# Reading a minibinder interface, one mutant at a time

The target is a KaiC-like domain-containing protein from Methanomicrobiales.

Target sequence: MNHGQLKTSGIPSLDLVIGGGYQAGSRIIVYGSPLSGIDSLASRFADANGGIHLILDEEAQDGMVPAAGLSIEDLAFDIRGDSAIIDSLSTVILNRGIDQAVWLLTIATQVFRSQGGCLLCTMYEGLHPLYEEIRIFRQADVVFHLRSEIHRSQIERSLQIAKYRGMRIPERMIPFIITGDGIELSTTSRVV

Starting minibinder: LDLDNLSPEDQEIYDDIMEIMRANPGDEDEQKKELKALRKKYGDDQEVYTVMFVIFLMVLHAQ

Backbone model:
């Protein structure tokens, strides 16, 4: 039943772009700088779907699980149910190495995916050598590349769907804004 | 991986894991501890450990 059901991104405008939501069992990498909005994408996914939110980079807030001290095995044990978040996968790579991070994604994804679970991982652009990024991206079903630029003293953000397994998607930058209620992808550019 | 269609070698691993679950009903912390101890029986072969870990996760998630 749940294996064929799409899982919302938590962002209605993004769901429209990706055909309604993520396929069951998807591994989603949200990739960008700290200012690009990767944490906002993760928060919208968490708010919409619940599930376990493993936080490694900061102190856990309500609804998060402090995970910075967990072994790779304990992280894997916690990835279950219908959805989970690793925030950030970059810290897993830095603390445990790329091989253990890939093992985590393949092991947890194997069982978790077979049960329809969607795993979203944040990852920082510019922190890892290219070969490590390629190893992670090979494991992903979805890669979002978020960018930010400063233009006339304003932060302008855009999202690129860099990978979406099983779907032919146009490669284009989609402007978006972060509001108090979430993220809005724009077909009407604000300042481009 | 189909738990109903394991190789004979993987079946031995599965049987050991089921004994861990039977011996420690509802106690995930003890089940995890016993799994780590079980690794000694099968040595340091990473491929065997990966199979053992995957089987354990499948059984744990089915509870």
């Amino acid at each position: 039943m749940n294996h064929g059901q799409l899982k919302t991104s938590g962002i209605p405008s993004l769901d429209l772009v990706i055909g309604g939501g993520y396929q069951a069992g998807s591994r989603i990498i949200v990739y960008g700088s700290p200012l690009s909005g990767i944490d906002s994408l993760a928060s919208r996914f968490a708010d919409a779907n619940g599930g376990i939110h493993l936080i490694l980079d900061e102190e856990a807030q309500d609804g998060m699980v402090p995970a910075a001290g967990l072994s790779i095995e304990d992280l894997a044990f916690d990835i279950r149910g219908d959805s989970a978040i690793i925030d950030s996968l970059s810290t897993v790579i830095l603390n445990r190495g790329i091989d253990q991070a890939v093992w985590l994604l393949t092991i947890a994804t194997q069982v978790f995916r077979s049960q329809g679970g969607c795993l979203l991982c944040t990852m920082y652009e510019g922190l890892h050598p290219l070969y490590e990024e390629i190893r992670i991206f090979r494991q992903a079903d979805v890669v979002f590349h978020l960018r930010s630029e400063i233009h006339r003293s304003q932060i302008e953000r855009s999202l690129q769907i860099a990978k979406y397994r099983g779907m032919r998607i146009p490669e284009r930058m989609i402007p978006f804004i972060i509001t108090g209620d979430g993220i809005e992808l724009s077909t009407t550019s604000r300042v481009v | 991986l189909d738990l109903d269609n394991l190789s004979p070698e993987d079946q031995e691993i599965y049987d050991d894991i089921m004994e861990i679950m039977r011996a420690n009903p509802g106690d995930e912390d003890e089940q995890k501890k016993e799994l780590k101890a079980l690794r000694k029986k099968y040595g340091d072969d990473q491929e065997v450990y990966t199979v053992m870990f995957v089987i354990f996760l499948m059984v744990l998630h089915a509870q």

Every structure here, and every gain, loss or tie in binding, is computed rather than measured.

## Binder helix 3 and the amino terminus

The first mutant pairs L1S, in the binder's opening loop, with H61Q in helix 3. The starting design cannot be placed reliably on the target, so neither old residue has contacts to describe. Predicted affinity falls. The mutant's placement is also uncertain, leaving the loss unexplained, and the start remains the incumbent, the best design so far.

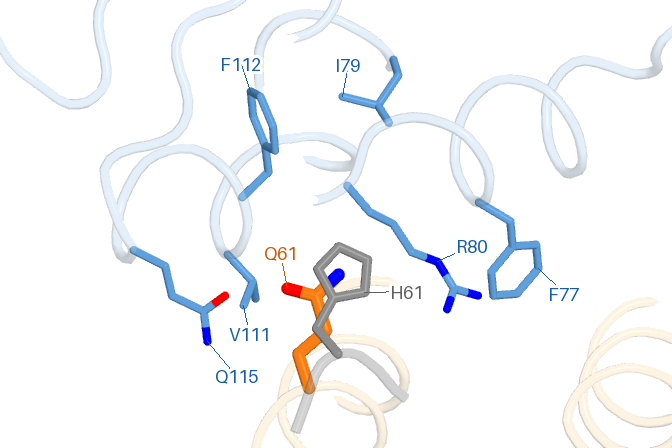
H61Q is shown with the old side chain in gray, the new one in orange and target residues, including Phe77, Arg80 and Val111, in blue. In every panel, a dashed line is a polar contact in that particular model; the description keeps to bonds found in a majority of the models.

F53W enlarges an aromatic residue in the middle of helix 3, whose partners are likewise unknown. This mutant is predicted to bind worse. It has no dependable pose, so it is only a guess that the indole is too bulky.

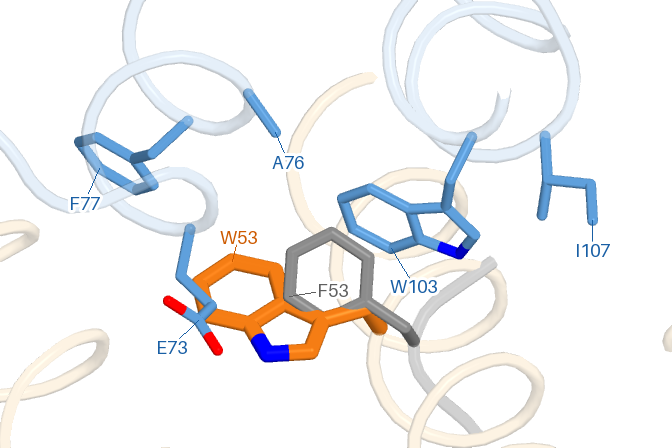
F53W appears with target Glu73, Ala76, Phe77, Trp103 and Ile107.

One turn along, L57P replaces a leucine with no assigned contacts. Predicted binding weakens, and the docking stays unresolved. Proline lacks the backbone NH that a helix uses for hydrogen bonding, so it may distort helix 3.

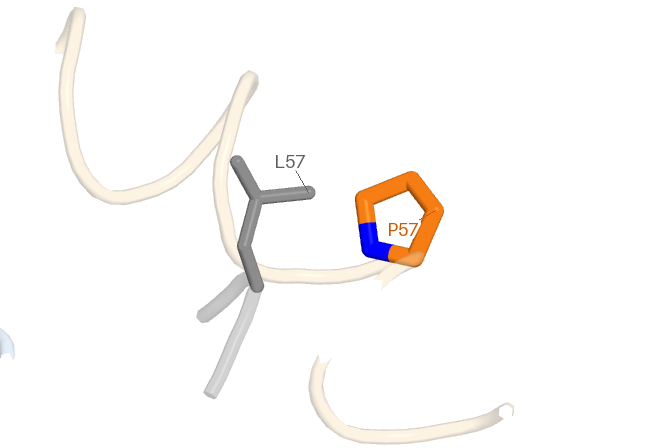
L57P is shown with the old binder laid onto the new pose and no target residue near enough to draw.

## Binder helices 2 and 3

E28A removes a negative charge from helix 2, while F53Y adds a hydroxyl to the ring in helix 3. Together they lower predicted affinity. With no trustworthy pose before or after, the cost cannot be traced to either change.

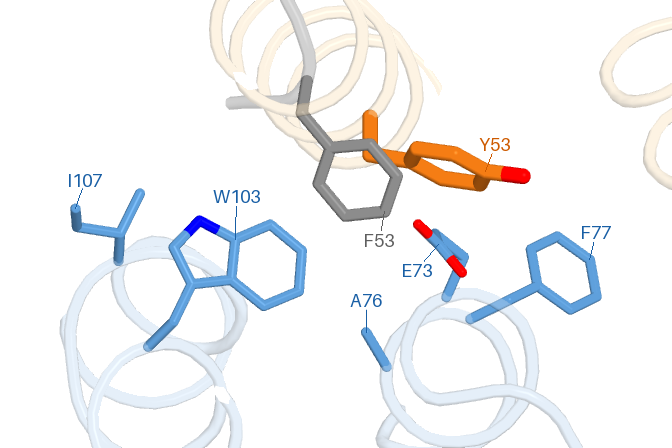
F53Y is drawn among target Glu73, Ala76, Phe77, Trp103 and Ile107.

The next mutant puts an aromatic ring on each of these helices, through E28W and M58Y. It is predicted to bind worse than the incumbent. Large rings offer more surface to bury, but these bring no well-defined binding mode.

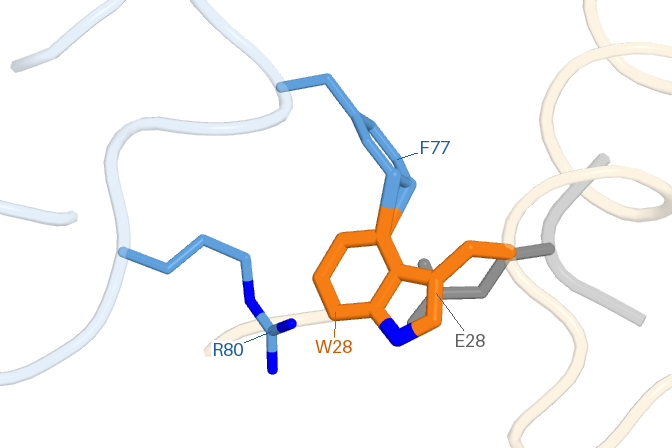
E28W is shown beside target Phe77 and Arg80.

K32L trades a charged side chain in helix 2 for a hydrophobic one. Predicted affinity drops. The complex is still too uncertain for contacts to explain why.

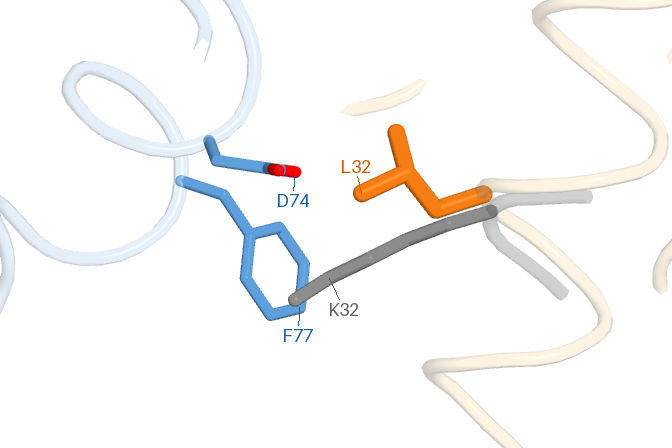
K32L appears with target Asp74 and Phe77.

A turn further along helix 2, L35F exchanges a leucine of unknown contacts for an aromatic residue. Predicted affinity rises, and this mutant becomes the incumbent. The binder now takes a well-defined position, with its Phe35 against target Phe77. The larger ring plausibly reaches a partner that leucine meets poorly, helping to settle the whole interface.

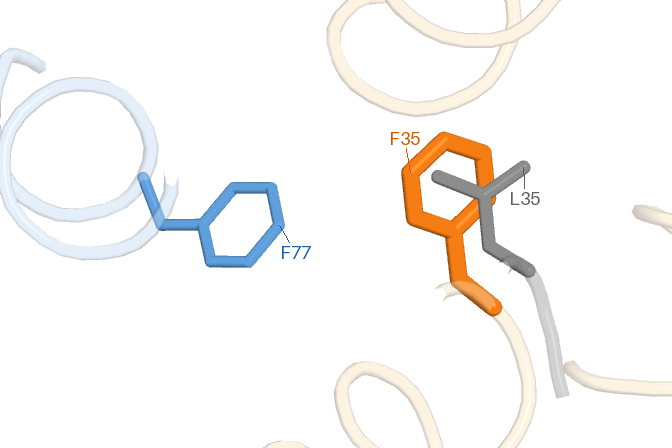
L35F is shown next to target Phe77.

## The target surface from Glu73 to Arg80, and Trp103

K36Y and F53W come together. In the incumbent, binder Lys36 forms a salt bridge with target Asp74, and binder Phe53 nestles among target Glu73, Ala76, Phe77, Trp103 and Ala108. The pair is predicted to bind worse.

Tyr36 lies against target Glu73 and hydrogen-bonds to Asp74, but the charge pairing is gone. Trp53 gains target Ile107 and a hydrogen bond to the Ala108 backbone while losing Phe77. Binder Leu57, Met58 and Leu60 also lose interactions. The indole may be nudging helix 3 out of place, which would fit the earlier result for F53W alone, though the missing salt bridge could matter too.

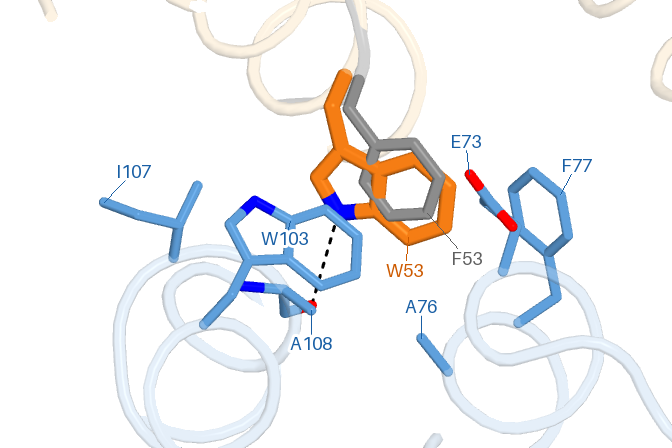
F53W is drawn with target residues including Phe77, Trp103, Ile107 and Ala108.

Q46V alters a helix 3 glutamine that only grazes target Trp103, and F53Y alters the same well-surrounded phenylalanine. Predicted affinity falls sharply, and the binder can no longer be placed with confidence. Burying a hydroxyl among mostly nonpolar neighbours may be costly. Both mutants containing Tyr53 fare worse, although each carries a second change.

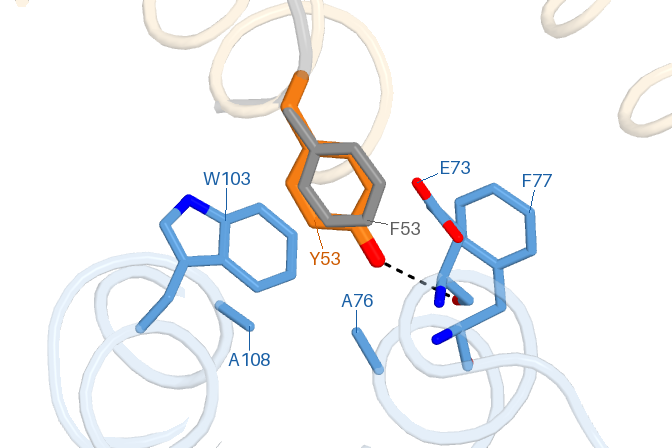
F53Y appears among target Glu73, Ala76, Phe77, Trp103 and Ala108.

T50D and H61I lie toward opposite ends of helix 3. Binder Thr50 rests on target Ile107, while binder His61 leans on target Arg80 and hydrogen-bonds to the backbone of Phe77. The mutant is predicted to bind far better, and both changes join L35F in the incumbent.

Asp50 keeps the Ile107 contact and adds a hydrogen bond to target Trp103, whose indole NH is a natural donor for a carboxylate. Ile61 only brushes target Arg80, Val111 and Gln115. The gain comes despite apparent costs: binder Leu57 leaves target Ala108, binder Leu60 loses target Phe77 and its backbone hydrogen bond to Arg80, and binder Lys32 now sits near that like-charged arginine. The new hydrogen bond is an attractive explanation, but this mutant cannot divide the credit.

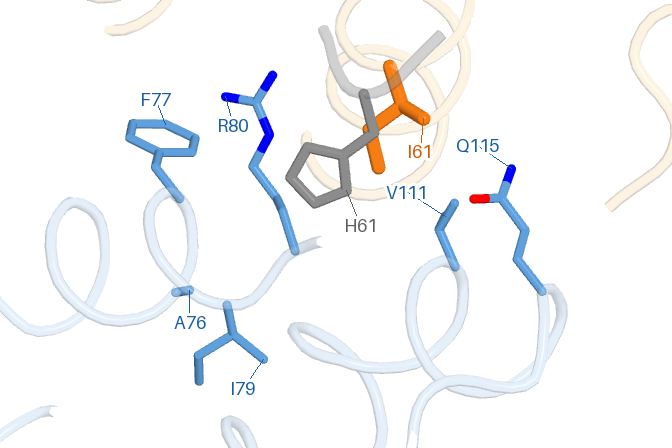
H61I is shown with target residues including Phe77, Arg80, Val111 and Gln115.

## Between target Phe77 and Val111

L57W enlarges the binder leucine that touches both target Phe77 and Val111. Predicted affinity declines. Trp57 keeps those partners and reaches target Arg80, but binder Phe53 loses touch with target Glu73. The extra bulk may shift the neighbouring turn of the helix.

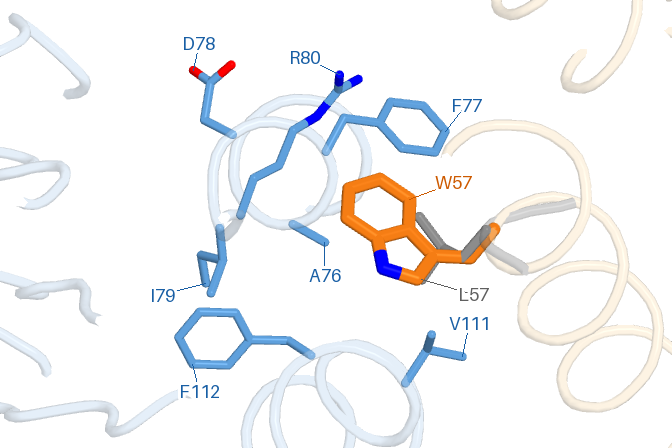
L57W appears with target residues including Phe77, Arg80 and Val111.

F53M and L57M put methionine in place of both the phenylalanine spanning target Glu73, Ala76, Phe77, Trp103 and Ala108 and the leucine on Phe77 and Val111. This mutant is predicted to bind better, and both changes are carried forward.

Met53 retains target Phe77, Trp103 and Ala108, Met57 keeps the leucine's partners, and binder Ile61 settles against target Arg80. Flexible, unbranched side chains may follow this surface with less strain, although neither change is tested alone. Position 53 now has fewer partners in a better-ranked design, so the length of a contact list is a poor guide to fit.

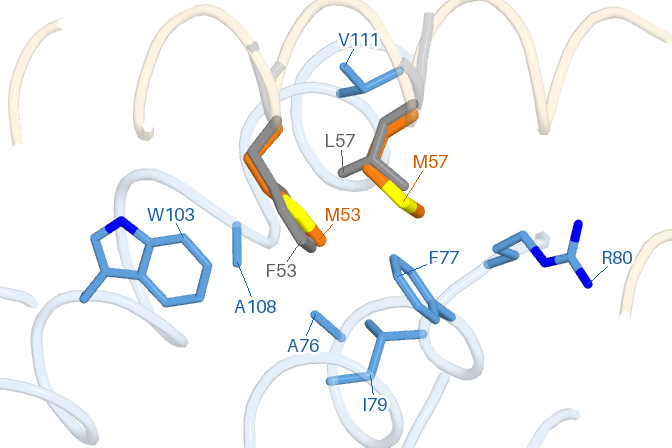
F53M and L57M are drawn with target residues including Phe77, Trp103, Ala108 and Val111.

F35V and M57A shorten two binder residues that meet target Phe77, the methionine also touching Val111. Predicted affinity falls steeply. Val35 makes no lasting contact, and Ala57 reaches only Val111. Binder Met53 loses target Ala108, and binder Leu60 and Ile61 come away from target Arg80. New contacts from binder Lys36 and Ile61 do not compensate. Stripping cover from Phe77 is the likely cost, in keeping with the earlier gain from L35F.

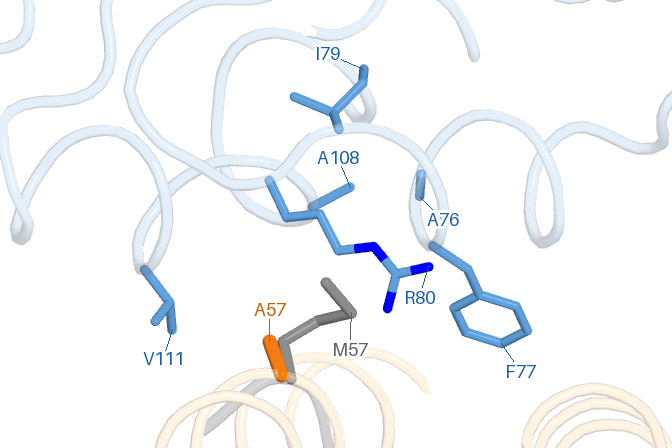
M57A is shown with target residues including Phe77, Ala108 and Val111.

## Along the target helix from Trp103 to Val111

D50I replaces the binder aspartate that hydrogen-bonds to target Trp103 and rests on Ile107. The mutant is predicted to bind far worse. Ile50 touches target Trp103, Thr106 and Ile107, but its side chain cannot accept a hydrogen bond. Further along, binder Met53 trades target Ala108 for Ala76 and Ile107, and binder Met58 and Ile61 lose target Val111. This single change isolates the value of Asp50, whose directional bond may hold helix 3 in register.

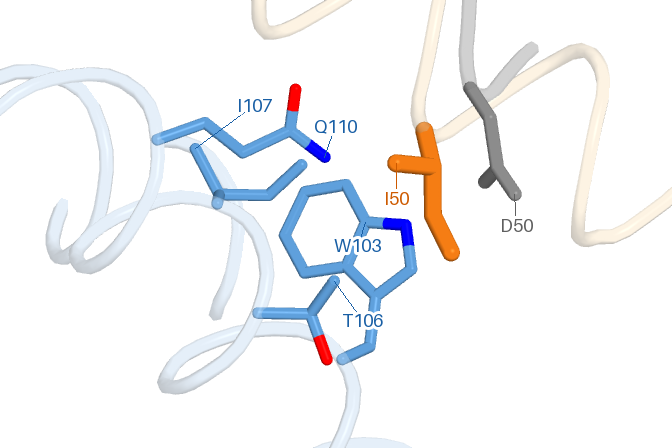
D50I appears with target Trp103, Thr106, Ile107 and Gln110.

R39P changes a helix 2 arginine that skims target Glu73. Its companion, Y49V, changes a helix 3 tyrosine that hydrogen-bonds to Glu73 and lies against target Trp103. Predicted affinity is about the same, and the incumbent stays. Pro39 has no persistent partner, Val49 still meets Trp103, and binder Lys36 gains target Phe77. The bond to Glu73 seems dispensable, unless its loss is offset. The contacts do not explain why proline is tolerated in this helix.

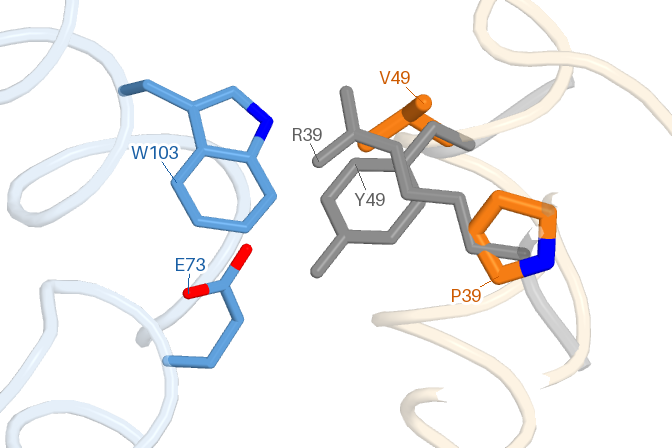
Y49V and R39P are shown with target Glu73 and Trp103.

V54I lengthens a helix 3 valine in light contact with target Ile107, Gln110 and Val111. Predicted binding hardly moves, and the change is not kept. Ile54 sits more firmly on Ile107 and Gln110, which suggests that there is room here but little reward for filling it.

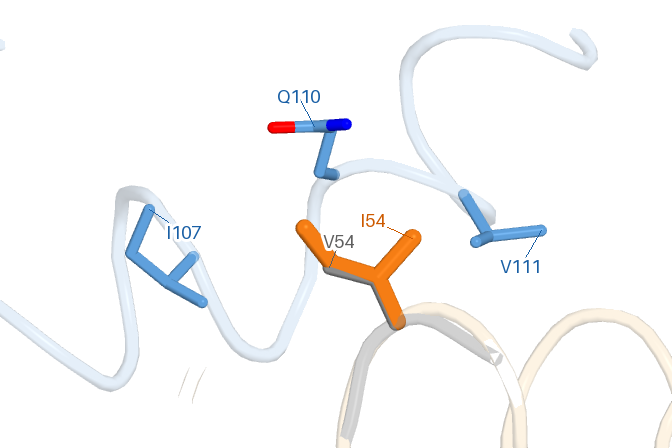
V54I is drawn beside target Ile107, Gln110 and Val111.

V54A shortens that same valine, alongside D15E at a helix 1 position with no regular target contact. Predicted affinity falls. Glu15 also stays clear of the target, while Ala54 grazes Gln110 and Val111 and no longer reaches Ile107. Position 54 may need at least a valine's bulk, although an effect of D15E cannot be excluded.

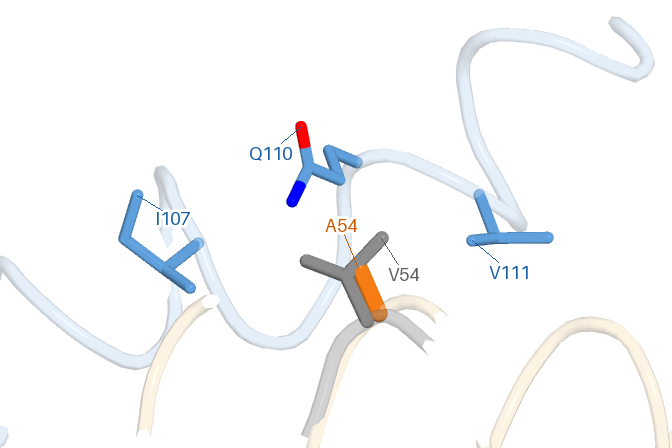
V54A appears beside target Ile107, Gln110 and Val111.

M58F puts a ring in place of the helix 3 methionine resting on target Val111. The mutant is predicted to bind about as well as the incumbent, which is retained. Phe58 keeps that contact, and binder Met57 picks up target Ala76. Either hydrophobic side chain appears to cover Val111 adequately.

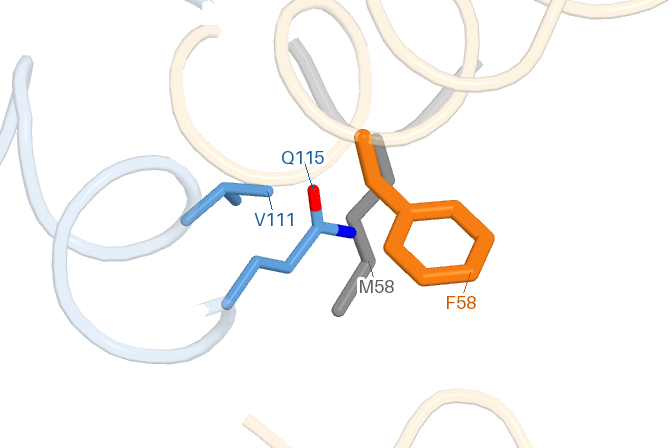
M58F is shown with target Val111 and Gln115.

## The interface as a whole

The best design overall carries L35F, T50D, F53M, L57M and H61I. It has a confidently modelled interface and is predicted to bind far better than the start.

Final sequence: LDLDNLSPEDQEIYDDIMEIMRANPGDEDEQKKEFKALRKKYGDDQEVYDVMMVIFMMVLIAQ

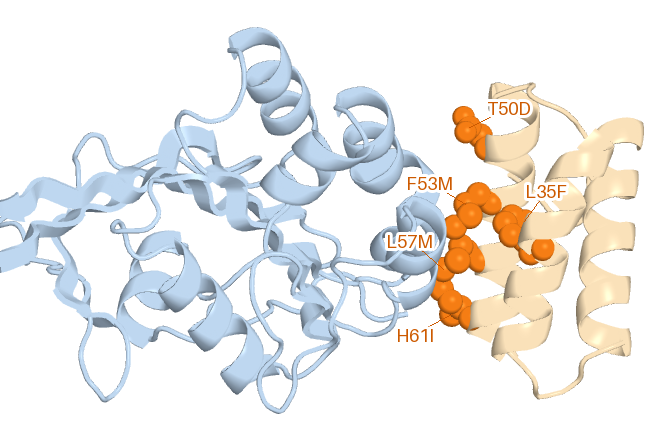
The final complex is shown with the target in pale blue, the binder in pale orange and the side chains that differ from the start as orange spheres.

The predictions favor a binder that surrounds target Phe77 with nonpolar surface. Binder Lys32, Phe35, Met53, Phe56 and Met57 all touch it, and the clearest evidence is for an aromatic ring at 35. Flexible methionines at 53 and 57 are favored as a pair, extending the packing to target Trp103, Ala108 and Val111. The best-supported polar feature is aspartate at binder position 50, hydrogen-bonded to target Trp103.

Around this core, binder Glu28 and Lys36 form salt bridges with target Arg80 and Asp74 respectively, binder Leu60 and Ile61 lie against Arg80, and Ile61 also meets Val111, though none of these binder residues is changed alone. The predictions accept valine or isoleucine at binder position 54 and methionine or phenylalanine at 58.

They disfavor tryptophan at binder position 53 or 57, proline at 57, leucine at 32 and isoleucine in place of Asp50. On the weaker evidence of paired changes, they also argue against tyrosine at 53 and against shrinking the side chains at 35, 54 and 57.